Scientist: The target is a head-tail adaptor protein from Vibrio: MITAGKLNQRITLYRTIEGKSPGGAPTVQLEKEASPWAELLQSSSGQSTGNDREQTLNGYQWKLRWRENIEPGHWMQWRGRWMKITGVNDSDPRRQELVLDADANPKSTPPPIKPEV

The starting design is a 74-residue minibinder: SLYENAFIEFIEDKDNIHLILYGAISKGDNTRIRILKMKIPKSLSKKEIDKLIDEFKKEADKVADELEEEVLSQ

A model of the two together, with the target as the first chain:
Amino acid sequence: MITAGKLNQRITLYRTIEGKSPGGAPTVQLEKEASPWAELLQSSSGQSTGNDREQTLNGYQWKLRWRENIEPGHWMQWRGRWMKITGVNDSDPRRQELVLDADANPKSTPPPIKPEV
Amino acid sequence: SLYENAFIEFIEDKDNIHLILYGAISKGDNTRIRILKMKIPKSLSKKEIDKLIDEFKKEADKVADELEEEVLSQ
């Protein structure tokens, strides 16, 4: 049996852009950063093997090739579903991999995507 | 409301690994879909198989760019 292609899920990463409305009020918009291939490491509420009922409520973990410009508070989409990035594990000293923690049911809503020029 | 729904399925039979891309890009009610397929013999080395998977992913990236352009040009 073969398990090739672990990075087989397409996700889209968004960064935040701060600006102002025509009336001068602060605004936040999203801009597409990249659409990398990722591995779904963990999904669900309460799948923790340690019976920790509060560890991963609506949490997803994504492994991807290392990249910059991803921070907690940024956003992603997977299969049309929004998730808020809550953690970025950038501890691999070889900078080969990056692991994201994402919340599929965040308390805030994603900002609107910035229209293209 | 622009989003992508894409993944690669790996289907293994006795002699081959079949890669199937289901790629879709949507904006509002406008959805463009493309399916790509590749067959990789299991007789190839692991290094050769990994290289072909990477090439398939590069082709999938190109298809995604084409679909996005089509959707945005509407």
């Amino acid at each position: 049996m073969i398990t090739a292609g672990k990075l087989n899920q397409r996700i889209t990463l968004y960064r935040t852009i701060e600006g102002k409305s025509p009336g001068g009020a602060p605004t936040v918009q999203l801009e597409k950063e990249a659409s990398p291939w990722a591995e779904l490491l963990q999904s669900s509420s309460g799948q923790s093997t340690g019976n920790d009922r509060e560890q991963t409520l609506n949490g997803y973990q994504w492994k991807l090739r290392w990249r910059e410009n991803i921070e907690p508070g940024h956003w992603m989409q997977w299969r049309g579903r929004w998730m808020k990035i809550t953690g970025v594990n950038d501890s691999d000293p070889r900078r080969q991999e990056l692991v994201l923690d994402a919340d599929a049911n965040p308390k805030s809503t994603p900002p609107p995507i910035k229209p293209e020029v | 409301s622009l989003y992508e729904n894409a993944f690669i399925e790996f289907i293994e039979d006795k002699d081959n690994i079949h890669l199937i891309l289901y790629g879709a890009i949507s904006k509002g009610d406008n959805t463009r879909i493309r399916i790509l397929k590749m067959k990789i013999p299991k007789s190839l080395s692991k290094k050769e198989i990994d290289k072909l998977i990477d090439e398939f992913k590069k082709e999938a990236d190109k298809v995604a760019d084409e679909l996005e352009e089509e959707v945005l040009s509407q």

Where do they meet?

Colleague: All the structures and binding effects here are computed, not measured. The binder's first strand pairs with a target strand, through backbone hydrogen bonds from A6 to target R10 and from I8 to target N8. Binder I8 also gathers around target W37 with K57, A60 and D61 from the helix, while binder E4 and D61 form salt bridges with target R10.

Scientist: What does I8→L + F10→P + E12→P do in the first strand?

Colleague: Besides I8's contacts, F10 rests against target G5 and N8, and E12 grazes target I2. Predicted binding is greatly reduced, and no reliable complex emerges. Prolines probably disrupt the strand, though the substitutions aren't separated here.

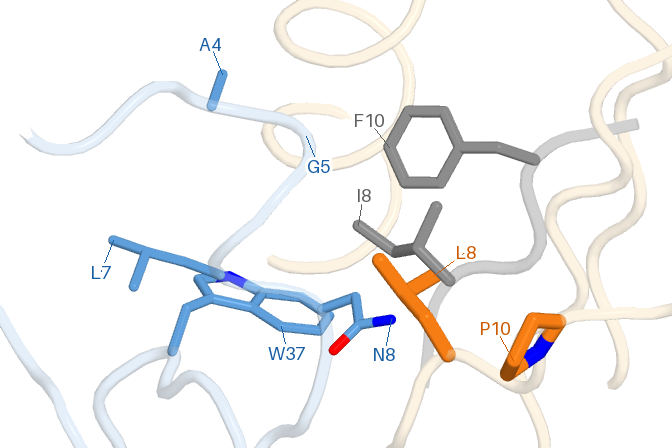
Binder I8→L + F10→P near target G5, N8 and W37, with old side chains gray, new ones orange and target residues blue. Throughout, dashed lines are the polar contacts of just the one model drawn; the discussion ignores those that don't recur across predictions.

Scientist: How about F7→N + D50→N + A64→V?

Colleague: Strand residue F7 brushes target N8, Q9 and W37. In the helix, D50 has no stable partner and A64 just reaches target R10. This candidate scores above the start and becomes the current lead. V64 packs against R10, while N7 and N50 make only light contact. Binder Y3 and N5 gain contacts with target R79, and D61 packs against W37. Better packing may explain the gain, but no single substitution can take credit.

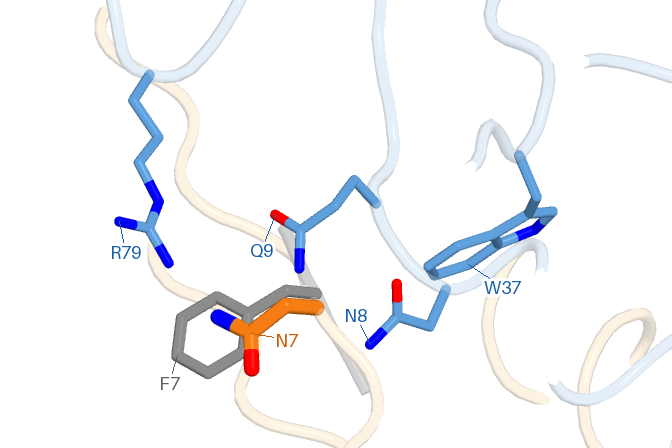
Binder F7→N beside target N8, Q9, W37 and R79.

Scientist: And D54→P + V64→L, both in the helix?

Colleague: D54 forms a salt bridge with target R65, and V64 lies against target R10. Predicted affinity is lower than the current lead's. L64 reaches target R10 and W37, but the R65 bridge disappears, as does binder D61's packing against W37. The lost charge pair or proline's strain on the helix could be responsible.

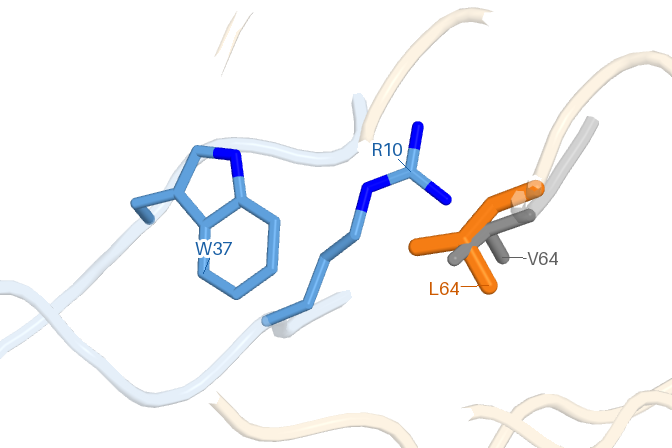
Binder V64→L with target R10 and W37.

Scientist: What happens with E4→V alone?

Colleague: E4, early in the first strand, pairs its charge with target R10. The substitution is predicted to weaken binding sharply, leaving the binder's placement uncertain. Valine suits strands but cannot form a salt bridge, so the acid seems important.

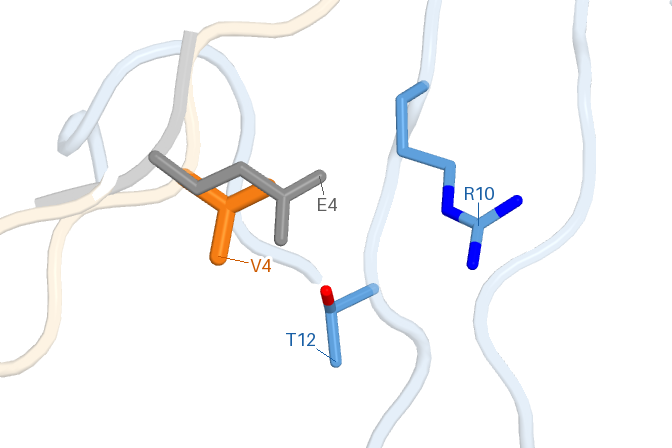
Binder E4→V near target R10 and T12.

Scientist: And E4→I + A6→L?

Colleague: Both original residues engage target R10, E4 by charge and A6 by backbone pairing and packing. The candidate scores far below the current lead, with no dependable binding arrangement. The acid is gone again, and leucine may also crowd the paired strands.

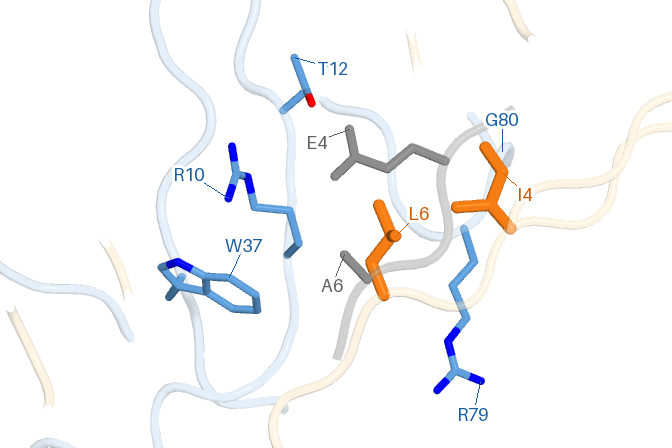
Binder E4→I + A6→L with target R10, T12, W37 and R79.

Scientist: What about S73→A?

Colleague: S73 sits at the helix's far end, with no lasting target contact. Predicted binding is essentially unchanged, and the lead keeps serine. Alanine finds no partner either, which probably explains the indifference.

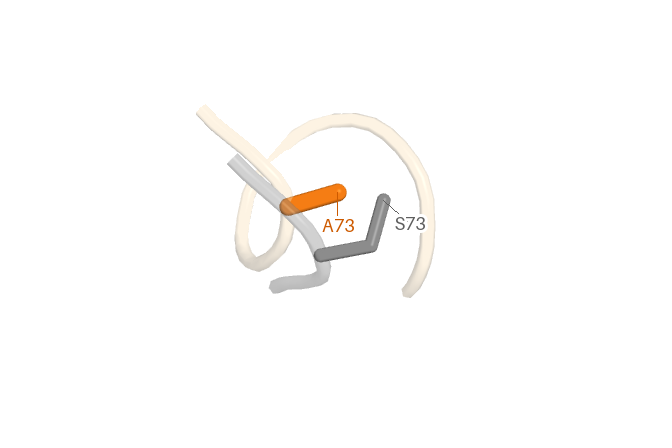
Binder S73→A, with no target residue close enough to show.

Scientist: How does E4→D + F10→V + L21→F fare?

Colleague: E4 bridges to target R10, F10 covers target G5 and N8, and L21, on the second strand, skims target W37. Together the substitutions are expected to hurt. D4 keeps the bridge, F21 packs against W37 and binder N50 against target A4, but V10 hardly reaches G5. Binder N5 loses its hydrogen bond to target R79, and binder D65 its salt bridge to R10. The shorter side chains at 4 and 10 are plausible causes.

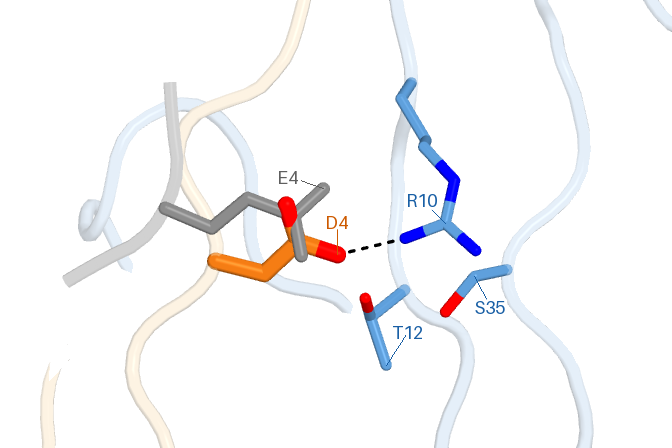
Binder E4→D near target R10, T12 and S35.

Scientist: What does A6→L do by itself?

Colleague: A6 lies against target R10, where the backbones pair. Predicted affinity is much lower, and no convincing complex forms. Leucine can make the same backbone bonds, so its bulk is the likely problem.

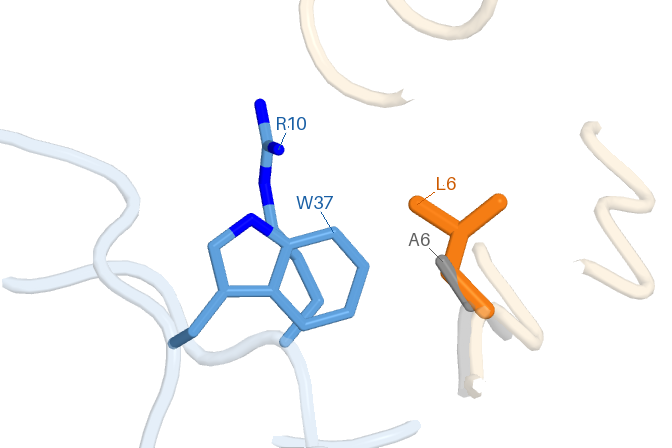
Binder A6→L beside target R10 and W37.

Scientist: And F10→P by itself?

Colleague: This replaces the ring lying over target G5 and N8. Predicted binding is reduced. The binder still docks, but P10 has no persistent contact, suggesting that the ring's packing matters. Proline may distort the strand as well.

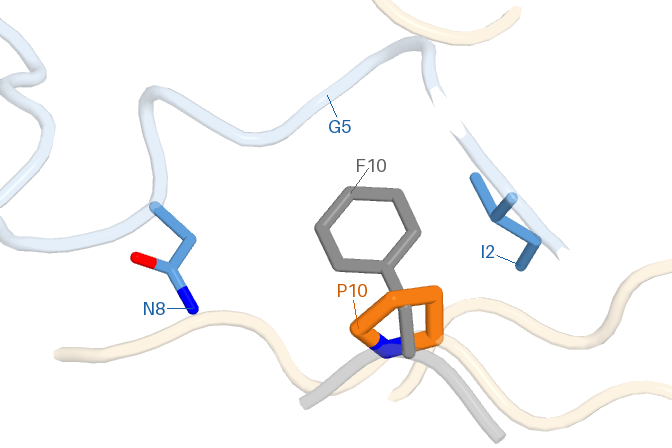
Binder F10→P near target I2, G5 and N8.

Scientist: What about L2→Q + A6→L?

Colleague: L2, in a loop, lightly touches target Q77, and A6 pairs with target R10. This scores far below the current lead and has no well-defined position on the target. A6→L does that alone, so the glutamine's effect can't be read, beyond offering no rescue.

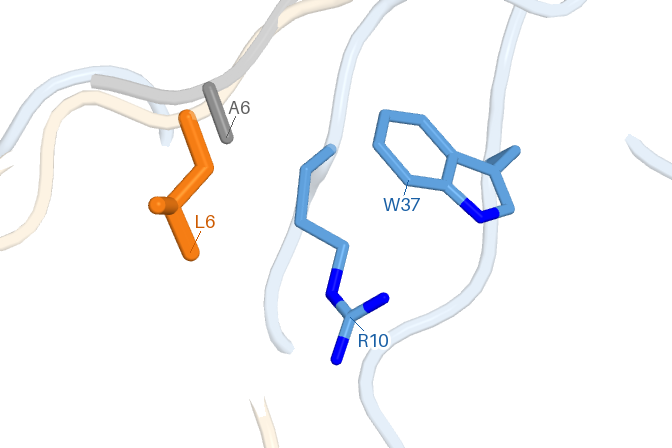
Binder A6→L with target R10 and W37.

Scientist: What comes of Y3→E + K57→L?

Colleague: Strand residue Y3 leans on target R79 and G80. From the helix, K57 hydrogen-bonds to the backbone of target A4 and L7 and lies along W37. The pair is expected to hurt badly, and no trustworthy arrangement remains. Leucine lacks lysine's hydrogen-bonding tip and glutamate lacks tyrosine's ring; either loss might be responsible.

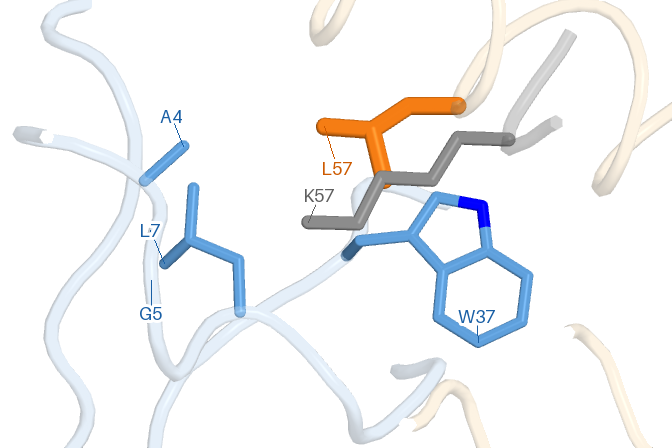
Binder K57→L among target A4, G5, L7 and W37.

Scientist: And E4→Y + N5→D + N7→D, along the first strand?

Colleague: E4 holds target R10, N5 hydrogen-bonds to target R79, and N7 brushes target N8, Q9, W37 and R79. Predicted binding is greatly reduced, with no reliable contacts to inspect. That fits the other candidates lacking an acid at 4, and acids placed nearby apparently don't compensate.

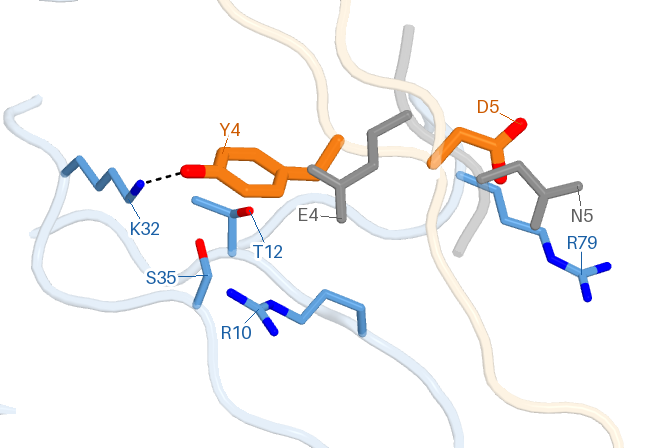
Binder E4→Y + N5→D near target R10, T12 and R79.

Scientist: What does L21→F do on its own?

Colleague: L21 only just reaches target W37 from the second strand. Predicted binding is improved, making this the current lead. F21 packs against W37, probably because its larger, flat side chain meets the indole better. Binder D61's packing against W37 and D65's bridge to target R10 are lost, so neither seems essential. The earlier setback involving F21 likely comes from E4→D, F10→V or both.

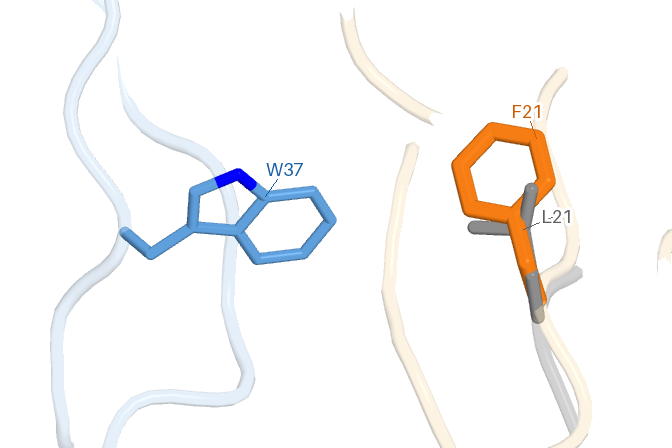
Binder L21→F beside target W37.

Scientist: How about A60→Y?

Colleague: A60 sits on the helix, directly against target W37. Predicted affinity is far lower, and the binder has no clear placement. Alanine probably fills the available space already, leaving no room for a ring.

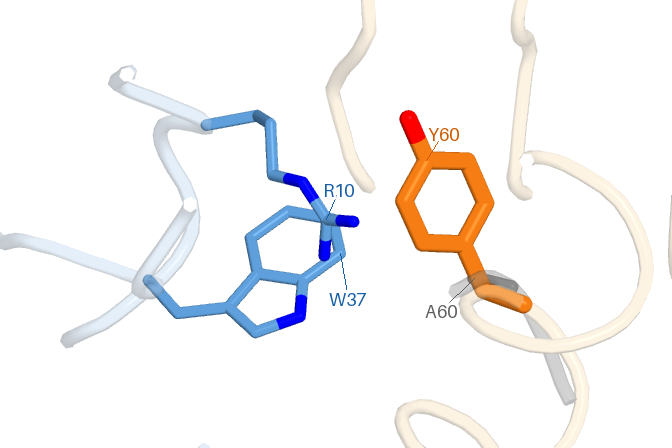
Binder A60→Y near target R10 and W37.

Scientist: And F10→L + D61→N + V64→T?

Colleague: F10 covers target G5 and N8, D61 bridges to target R10 and hydrogen-bonds to W37, and V64 rests against R10. The combination is predicted to weaken binding severely, with no credible complex. It removes a ring, a charge and some nonpolar surface at once, so the cause is unresolved.

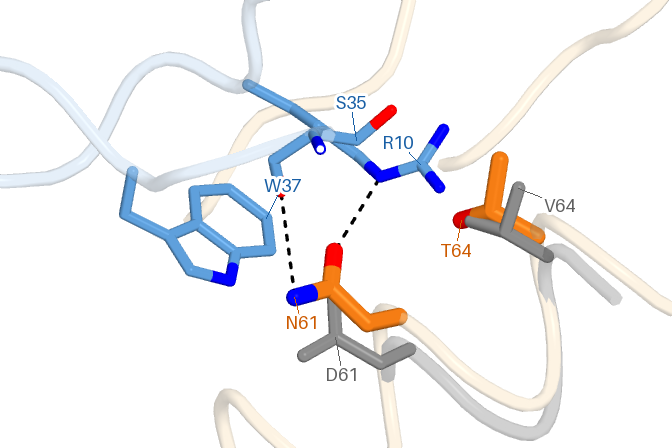
Binder D61→N + V64→T with target R10, S35 and W37.

Scientist: What about N7→Y + A24→E?

Colleague: N7 makes glancing contact with target N8, Q9, W37 and R79, while A24, on the second strand, has no regular partner. This candidate scores above the current lead and replaces it. Y7 packs against target Q9, and E24 stays unengaged. That points to tyrosine, whose ring can lie along a glutamine, although its effect isn't isolated.

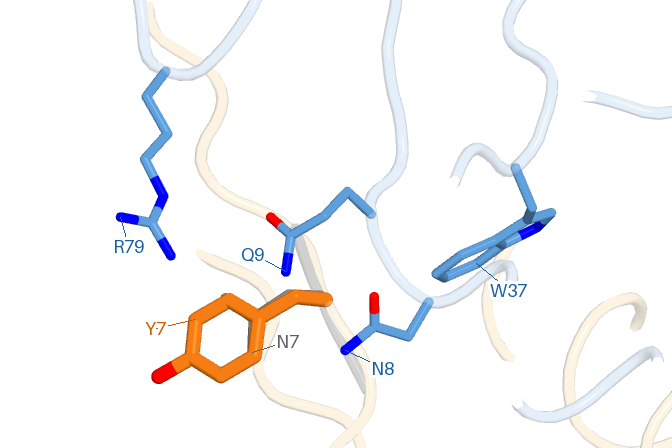
Binder N7→Y beside target N8, Q9, W37 and R79.

Scientist: Which design is best overall?

Colleague: That one, carrying F7→Y + L21→F + A24→E + D50→N + A64→V relative to the start. Its predicted binding is greatly improved, and its interface is modelled with confidence.

Its sequence is: SLYENAYIEFIEDKDNIHLIFYGEISKGDNTRIRILKMKIPKSLSKKEINKLIDEFKKEADKVVDELEEEVLSQ

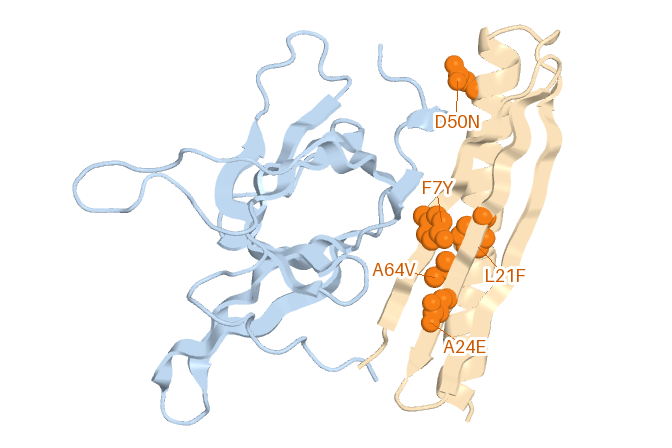
The final complex, with the target pale blue, the binder pale orange and side chains that differ from the start as orange spheres.

Scientist: So what does this target want from a binder?

Colleague: The predictions favor a strand that pairs with target N8 and R10 through binder I8 and a small A6. Around target R10, they favor glutamate at binder position 4 and, on evidence from combined substitutions, aspartate at 61 and valine at 64. Around target W37, they favor an aromatic ring at binder position 21 but a small side chain at 60, with K57 alongside reaching the target backbone.

The best design also lays rings along the first strand: Y3 on target R79 and G80, Y7 on target Q9, and F10 on target G5 and N8. The predictions argue against bulk at binder positions 6 and 60, removing the acid at 4, and prolines in the contacting strand or helix.